Minibinder variants against Burkholderiaceae acylphosphatase

The target is acylphosphatase from Burkholderiaceae.

Target sequence: MNVKRLTVYANPGSLRVVAVWKSLIEHRAQVCGWSAHVNNAGGRESLSVDLVDCPAERLAIISAALSAGPMTVLTSDAESTIRSS

Starting binder: SNEDYEISFTMEMIQKIYKKVIEGNLTKEEFKEVVKEEIEEQIEKQEHMTEKAKERMIEIMMSMGEYAYEMKKEGLLN

Predicted complex (target, then binder):
């Protein structure tokens, strides 16, 4: 099982949560976790979604689609969370 | 305080509600109402959270709830 993380960042009002989920459904991405982050002072927000066995090409397509909008998109391996040193 | 720091909510924090509702026979509208009440309760427990931050987190979390039903139906969410 391989888990990849898709993270979107945006200013308030520009975090398109619905667009993220619609893109995941359209491309049949399996989700096993997520987290939402809000700045207490009112600023940049983010949503991270953990995707199970998502091929790199599919993740790239999803990332490109979401990057066309007002959000900044990053991808990473969720399994490489810092557990060593 | 209004210091510049990050507040995080995760799937795990609401997973108990999510499993309970998914296993039940709730309509989408009944599901949204149950999720809304729990999200608001969890957010109101947060000390020093500004009203603006509360509104933003509620909106984000409610959007998650609205699509959780559809994701489950499609076999894309546990």
């Amino acid at each position: 099982m391989n888990v990849k993380r898709l993270t979107v960042y945006a200013n308030p009002g520009s975090l398109r949560v619905v667009a993220v989920w619609k893109s995941l459904i359209e491309h049949r991405a399996q989700v096993c976790g997520w987290s939402a982050h809000v700045n207490n002072a009112g600023g940049r927000e983010s949503l991270s979604v953990d995707l199970v066995d998502c091929p790199a090409e599919r993740l790239a397509i999803i990332s490109a689609a979401l990057s066309a909008g007002p959000m900044t998109v990053l991808t990473s391996d969720a399994e490489s969370t810092i557990r060593s040193s | 305080s209004n210091e510049d720091y990050e507040i995080s909510f995760t799937m795990e924090m609401i997973q108990k509600i999510y499993k309970k509702v998914i296993e039940g026979n709730l309509t989408k509208e009944e599901f949204k109402e149950v999720v809304k009440e729990e999200i608001e309760e969890q957010i109101e427990k947060q000390e020093h959270m500004t009203e603006k931050a509360k509104e933003r987190m509620i909106e984000i979390m409610m959007s998650m709830g609205e699509y959780a039903y559809e994701m489950k139906k499609e076999g894309l969410l546990n």

All structures and binding outcomes here are computed predictions, not measurements.

The first variant carries binder mutations I7A, H48G and M71Y, and it scores above the starting design. The binder's strand slides by two residues: its backbone at position 7 pairs with target A36 instead of V38, while binder Y5 now pairs with target V38 and binder F9 with target W34. G48 keeps a backbone hydrogen bond to target N40, and Y71 retains target W21 and I25 but loses V31. The smaller alanine may permit the new register, though its effect is not isolated. All three mutations are carried forward.

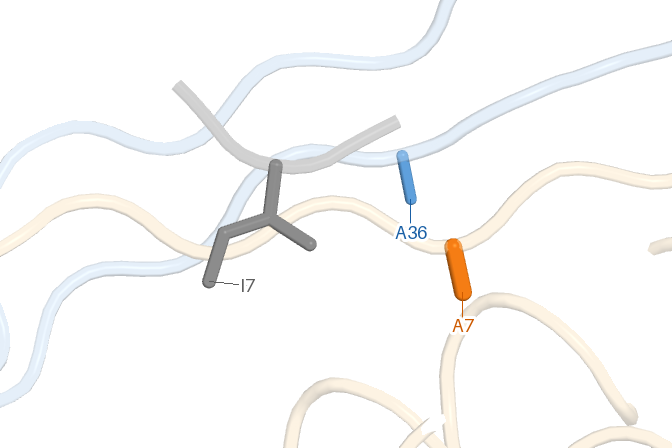
I7A near target A36, with the old binder laid onto the new pose, the old side chain gray, the new one orange and the target blue. These views use one predicted model apiece and draw its polar contacts as dashes; the text follows the consensus of the predictions, so the two can differ.

With T50G and M64V, predicted binding is greatly reduced. Binder M64 reaches target V17, W21, W34 and L47, whereas the shorter valine reaches only W34. Glycine removes the side-chain hydrogen bond from position 50 to target N40. Either loss could matter, and neither mutation is kept.

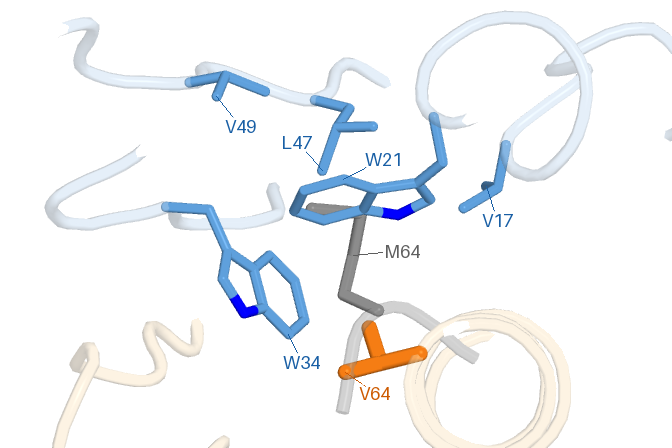
M64V among target V17, W21, W34, L47 and V49.

S1H with M49H scores far below the best design so far. Position 1 has no lasting target contact in either form, and position 49 goes from grazing target V38 and N40 to grazing only N40. Binder Y5 and T50 lose hydrogen bonds to that asparagine, suggesting an indirect disturbance.

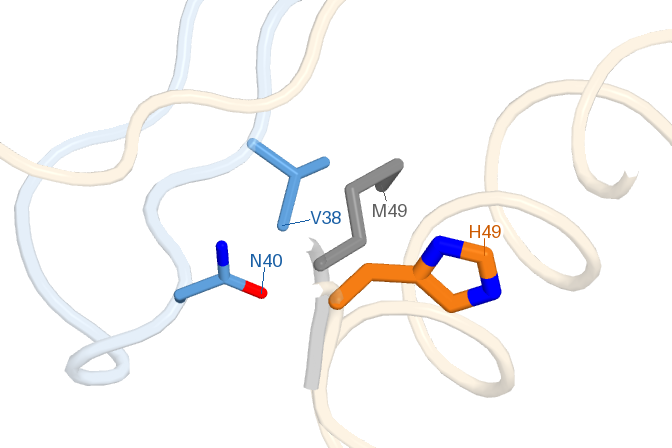
M49H beside target V38 and N40.

V35I, G65A and Y67L together improve predicted binding. L67 keeps the tyrosine's contacts with target V18 and W21 and adds V17, a plausible match of leucine to a nonpolar helix face. A65, like the glycine, only brushes target W34 but may steady the binder's helix. Position 35 stays off the interface. This variant becomes the best design so far.

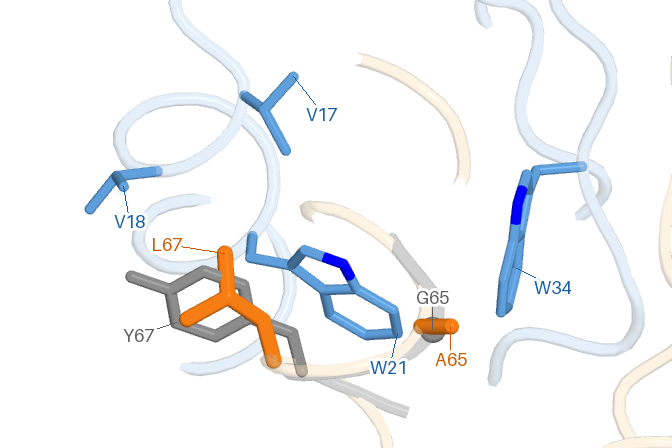
Y67L and G65A with target V17, V18, W21 and W34.

With E6S and M64F, the modelled interface deteriorates sharply. S6 keeps target H37 but loses S35. F64 touches target W21 and W34 but gives up V17, L47 and a backbone hydrogen bond to W21. A rigid ring may fit here less well than flexible methionine.

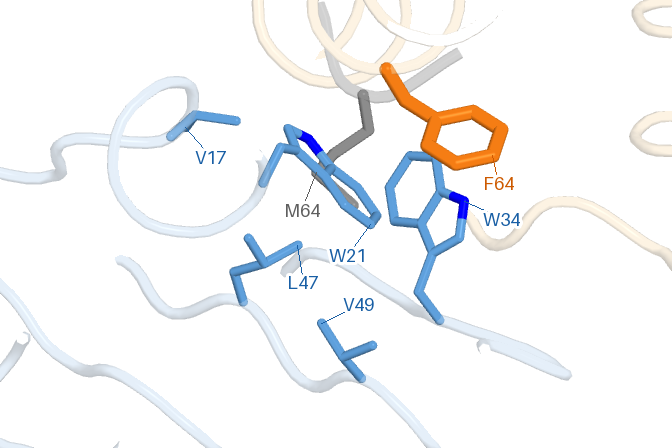
M64F among target V17, W21, W34, L47 and V49.

Pairing E6S with I14L gives a variant predicted to bind more tightly. S6 again keeps only target H37, and L14 rests against target W34 as isoleucine does. Binder M61 gains contact with target S35, and binder A65 with target W34. Since E6S is tolerated here, M64F is the likelier cause of the previous drop. E6S and I14L both join the best design so far.

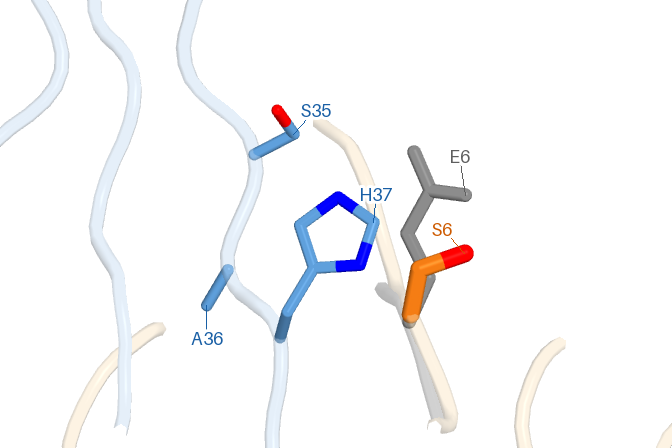
E6S beside target S35, A36 and H37.

A variant with E3N, M57I and A68V is much less likely to bind, by the model. N3 gains backbone hydrogen bonds to target N39 and N40, while I57 and V68 keep their predecessors' partners. However, binder M64 loses its hydrogen bond to target W21, and binder L67 loses target V17. Isoleucine and valine branch close to the backbone and may suit this binder helix poorly.

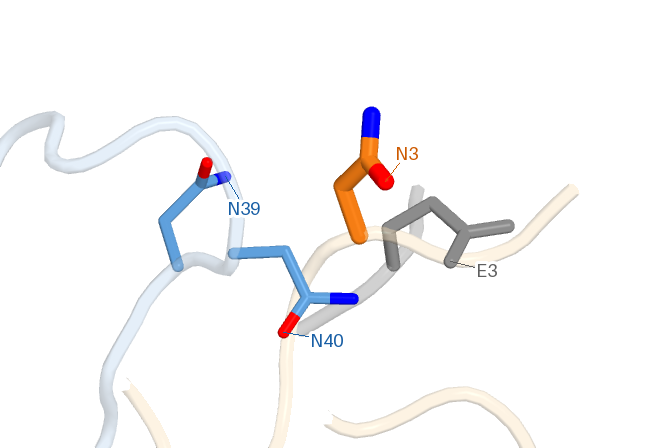
E3N beside target N39 and N40.

F9I with A53S greatly reduces predicted binding. I9 preserves backbone pairing and side-chain contact with target W34, and S53 turns a glancing contact into a hydrogen bond with target N40. Elsewhere, contacts with target V17, W21 and V31 are lost while others form. The local contacts do not explain the drop.

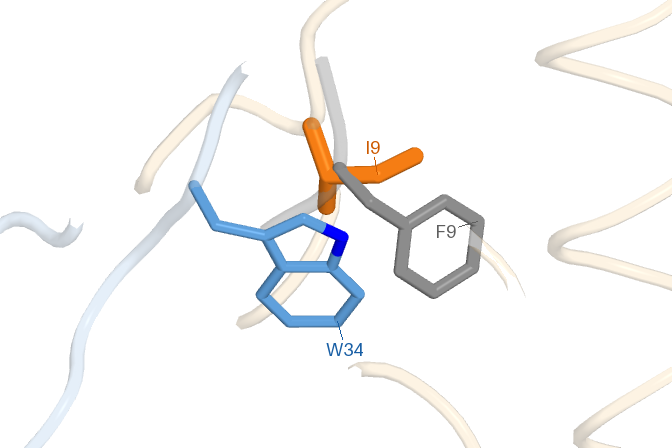
F9I against target W34.

Combined, A53S and A68V score far below the best design so far. S53 adds hydrogen bonds to target N39 and N40. V68 still meets target W21 and W34, but binder M64 again loses its bond to W21. Valine may crowd the tryptophans where alanine fits.

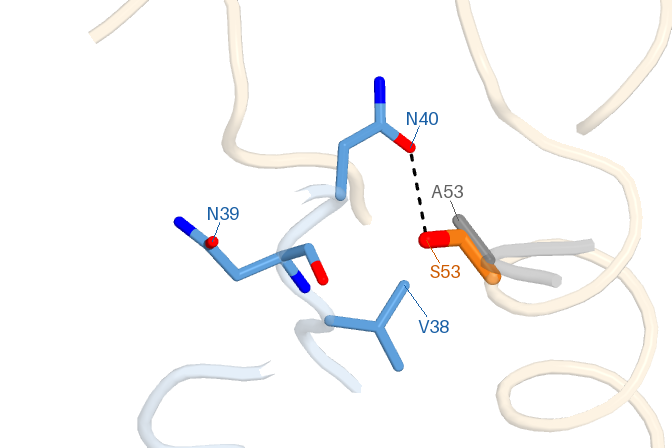
A53S near target V38, N39 and N40.

The variant with E3N and A68V is predicted to bind much more weakly. N3 gains backbone pairing with target N40 and V68 keeps both tryptophans, while binder M57 loses target A36. Every variant containing A68V fares badly, which fits crowding, although it is never tested alone.

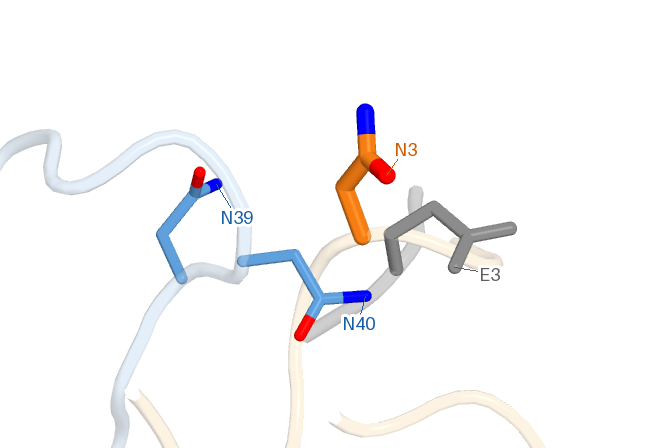
E3N with target N39 and N40.

M11E, S63E and M64F make the modelled interface deteriorate severely. Binder M11 lies against target W21, V31 and C32 and pairs with the C32 backbone, whereas glutamate merely skims C32. F64 again loses target L47. E63 gains a salt bridge to target R16 and hydrogen bonds to the V17 and V18 backbone, apparently too little to offset the losses.

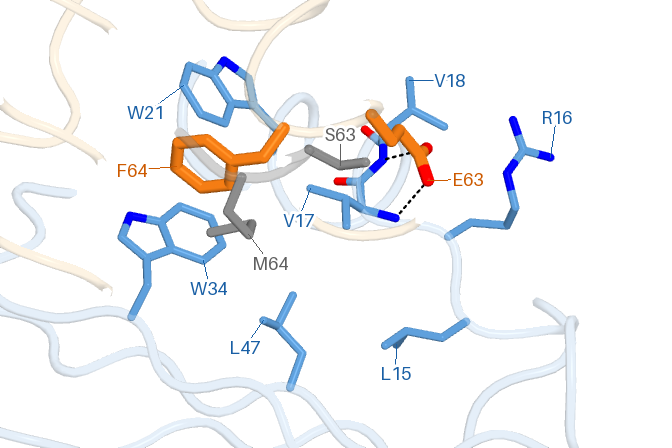
M64F and S63E with target L15, R16, V17, V18, W21, W34 and L47.

Predicted binding falls steeply with S8A and A53S. Position 8 keeps target S35, and S53 again bonds to target N40, while contacts with target W21, I25 and V31 are lost elsewhere. A53S recurs in poor variants, so its hydroxyl may cost more to bury than its hydrogen bond returns.

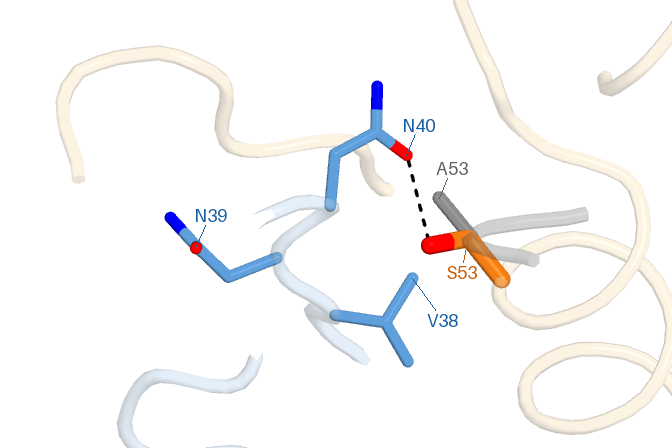
A53S beside target V38, N39 and N40.

Y5F, S6T and S63R together score below the best design so far. F5 keeps its backbone pairing with target V38 but, lacking a hydroxyl, loses the hydrogen bond to target N40, a possible cause. T6 gains a hydrogen bond to target H37, and R63 touches target V17 as serine does.

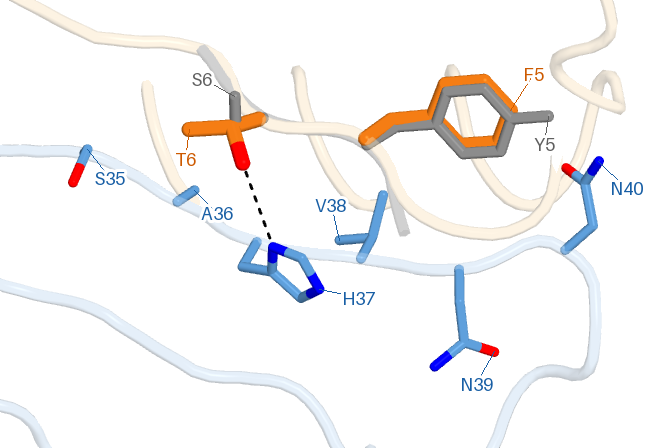
Y5F and S6T along target S35 to N40.

With F9I, M11P and M64F, the model finds binding much less likely. I9 retains target W34, but F64 loses target V17 and L47. P11 gives up target W21 and V31 and the backbone bond to C32, consistent with proline's short reach and lack of an amide hydrogen.

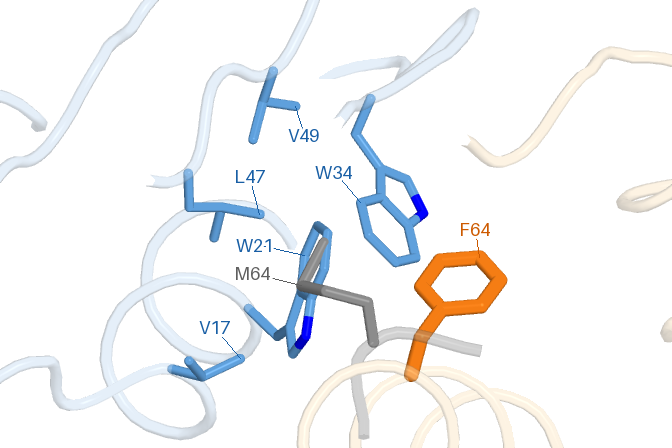
M64F with target V17, W21, W34, L47 and V49.

E3D, M61H and L77F strongly reduce predicted binding. H61 keeps target A36 but trades methionine's packing against W34 and S35 for a hydrogen bond to W34. F77 leaves target W21 and I25, where leucine sits. New backbone bonds from D3 to target N39 and N40 do not appear to compensate.

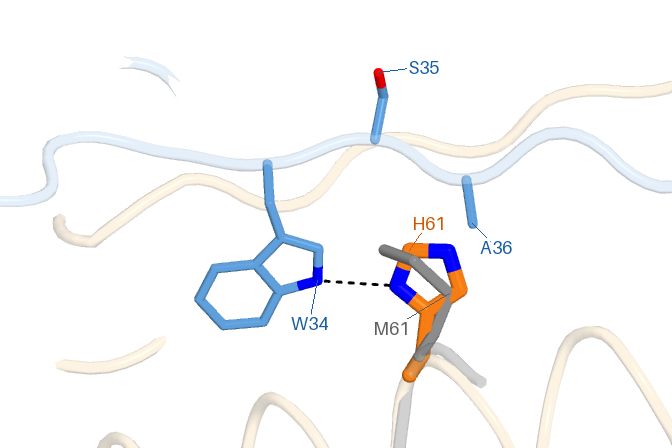
M61H beside target W34, S35 and A36.

The modelled interface deteriorates greatly with A53G, I60V and L77M. G53 keeps only a faint contact with target V38, the shorter V60 holds target L15 but loses A36, and M77 leaves target W21 and I25 to graze Q30. Thinner hydrophobic packing is a plausible cause.

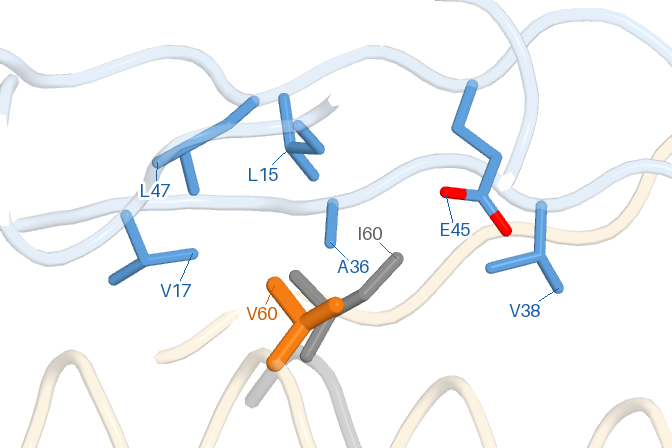
I60V among target L15, V17, A36, V38, E45 and L47.

L14E, A53V and L67I score far below the best design so far. E14 loses leucine's contact with target W34, probably because a charge suits that nonpolar surface poorly. I67 loses target V17, while V53 sits more closely than alanine against target V38 and N40. Their separate effects are unresolved.

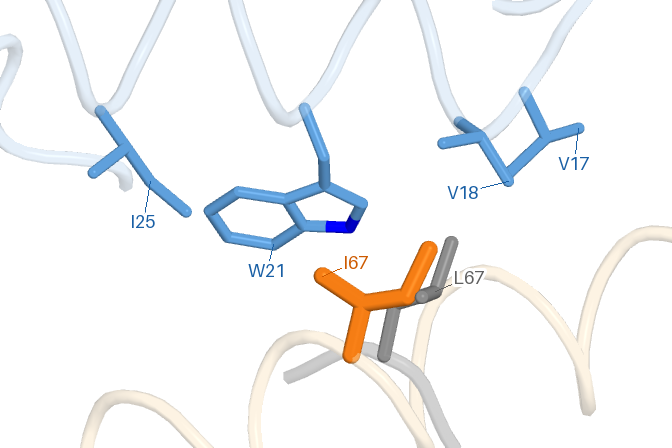
L67I with target V17, V18, W21 and I25.

The best design overall carries E6S, I7A, I14L, V35I, H48G, G65A, Y67L and M71Y, and its confidently predicted complex scores far above the start.

Final binder: SNEDYSASFTMEMLQKIYKKVIEGNLTKEEFKEVIKEEIEEQIEKQEGMTEKAKERMIEIMMSMAELAYEYKKEGLLN

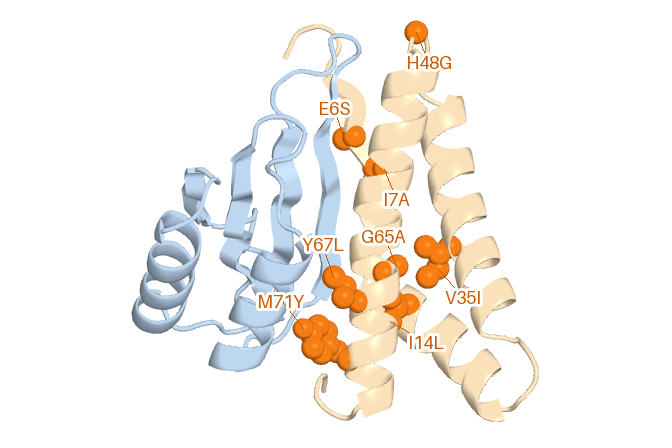
The final complex, with the target pale blue, the binder pale orange and side chains that differ from the start as orange spheres.

The predictions favor a binder strand whose Y5, A7 and F9 pair with the backbone of target V38, A36 and W34, with the hydroxyls of binder Y5 and T50 bonding to target N40. Around target W21 and W34, they favor flexible methionines at binder positions 11, 61 and 64, leucines at 14, 67 and 77, and small alanines at 65 and 68. Binder I60 and Y71 extend this packing to target L15 and I25 respectively, and binder R56 forms a salt bridge with target E45.

The predictions disfavor charge at binder positions 11 and 14, valine or phenylalanine at 64, and the tested replacements of A53 and A68, though each preference is inferred from combined mutations. Extra hydrogen bonds or a salt bridge do not rescue predicted binding in variants that give up packing around the target's two tryptophans.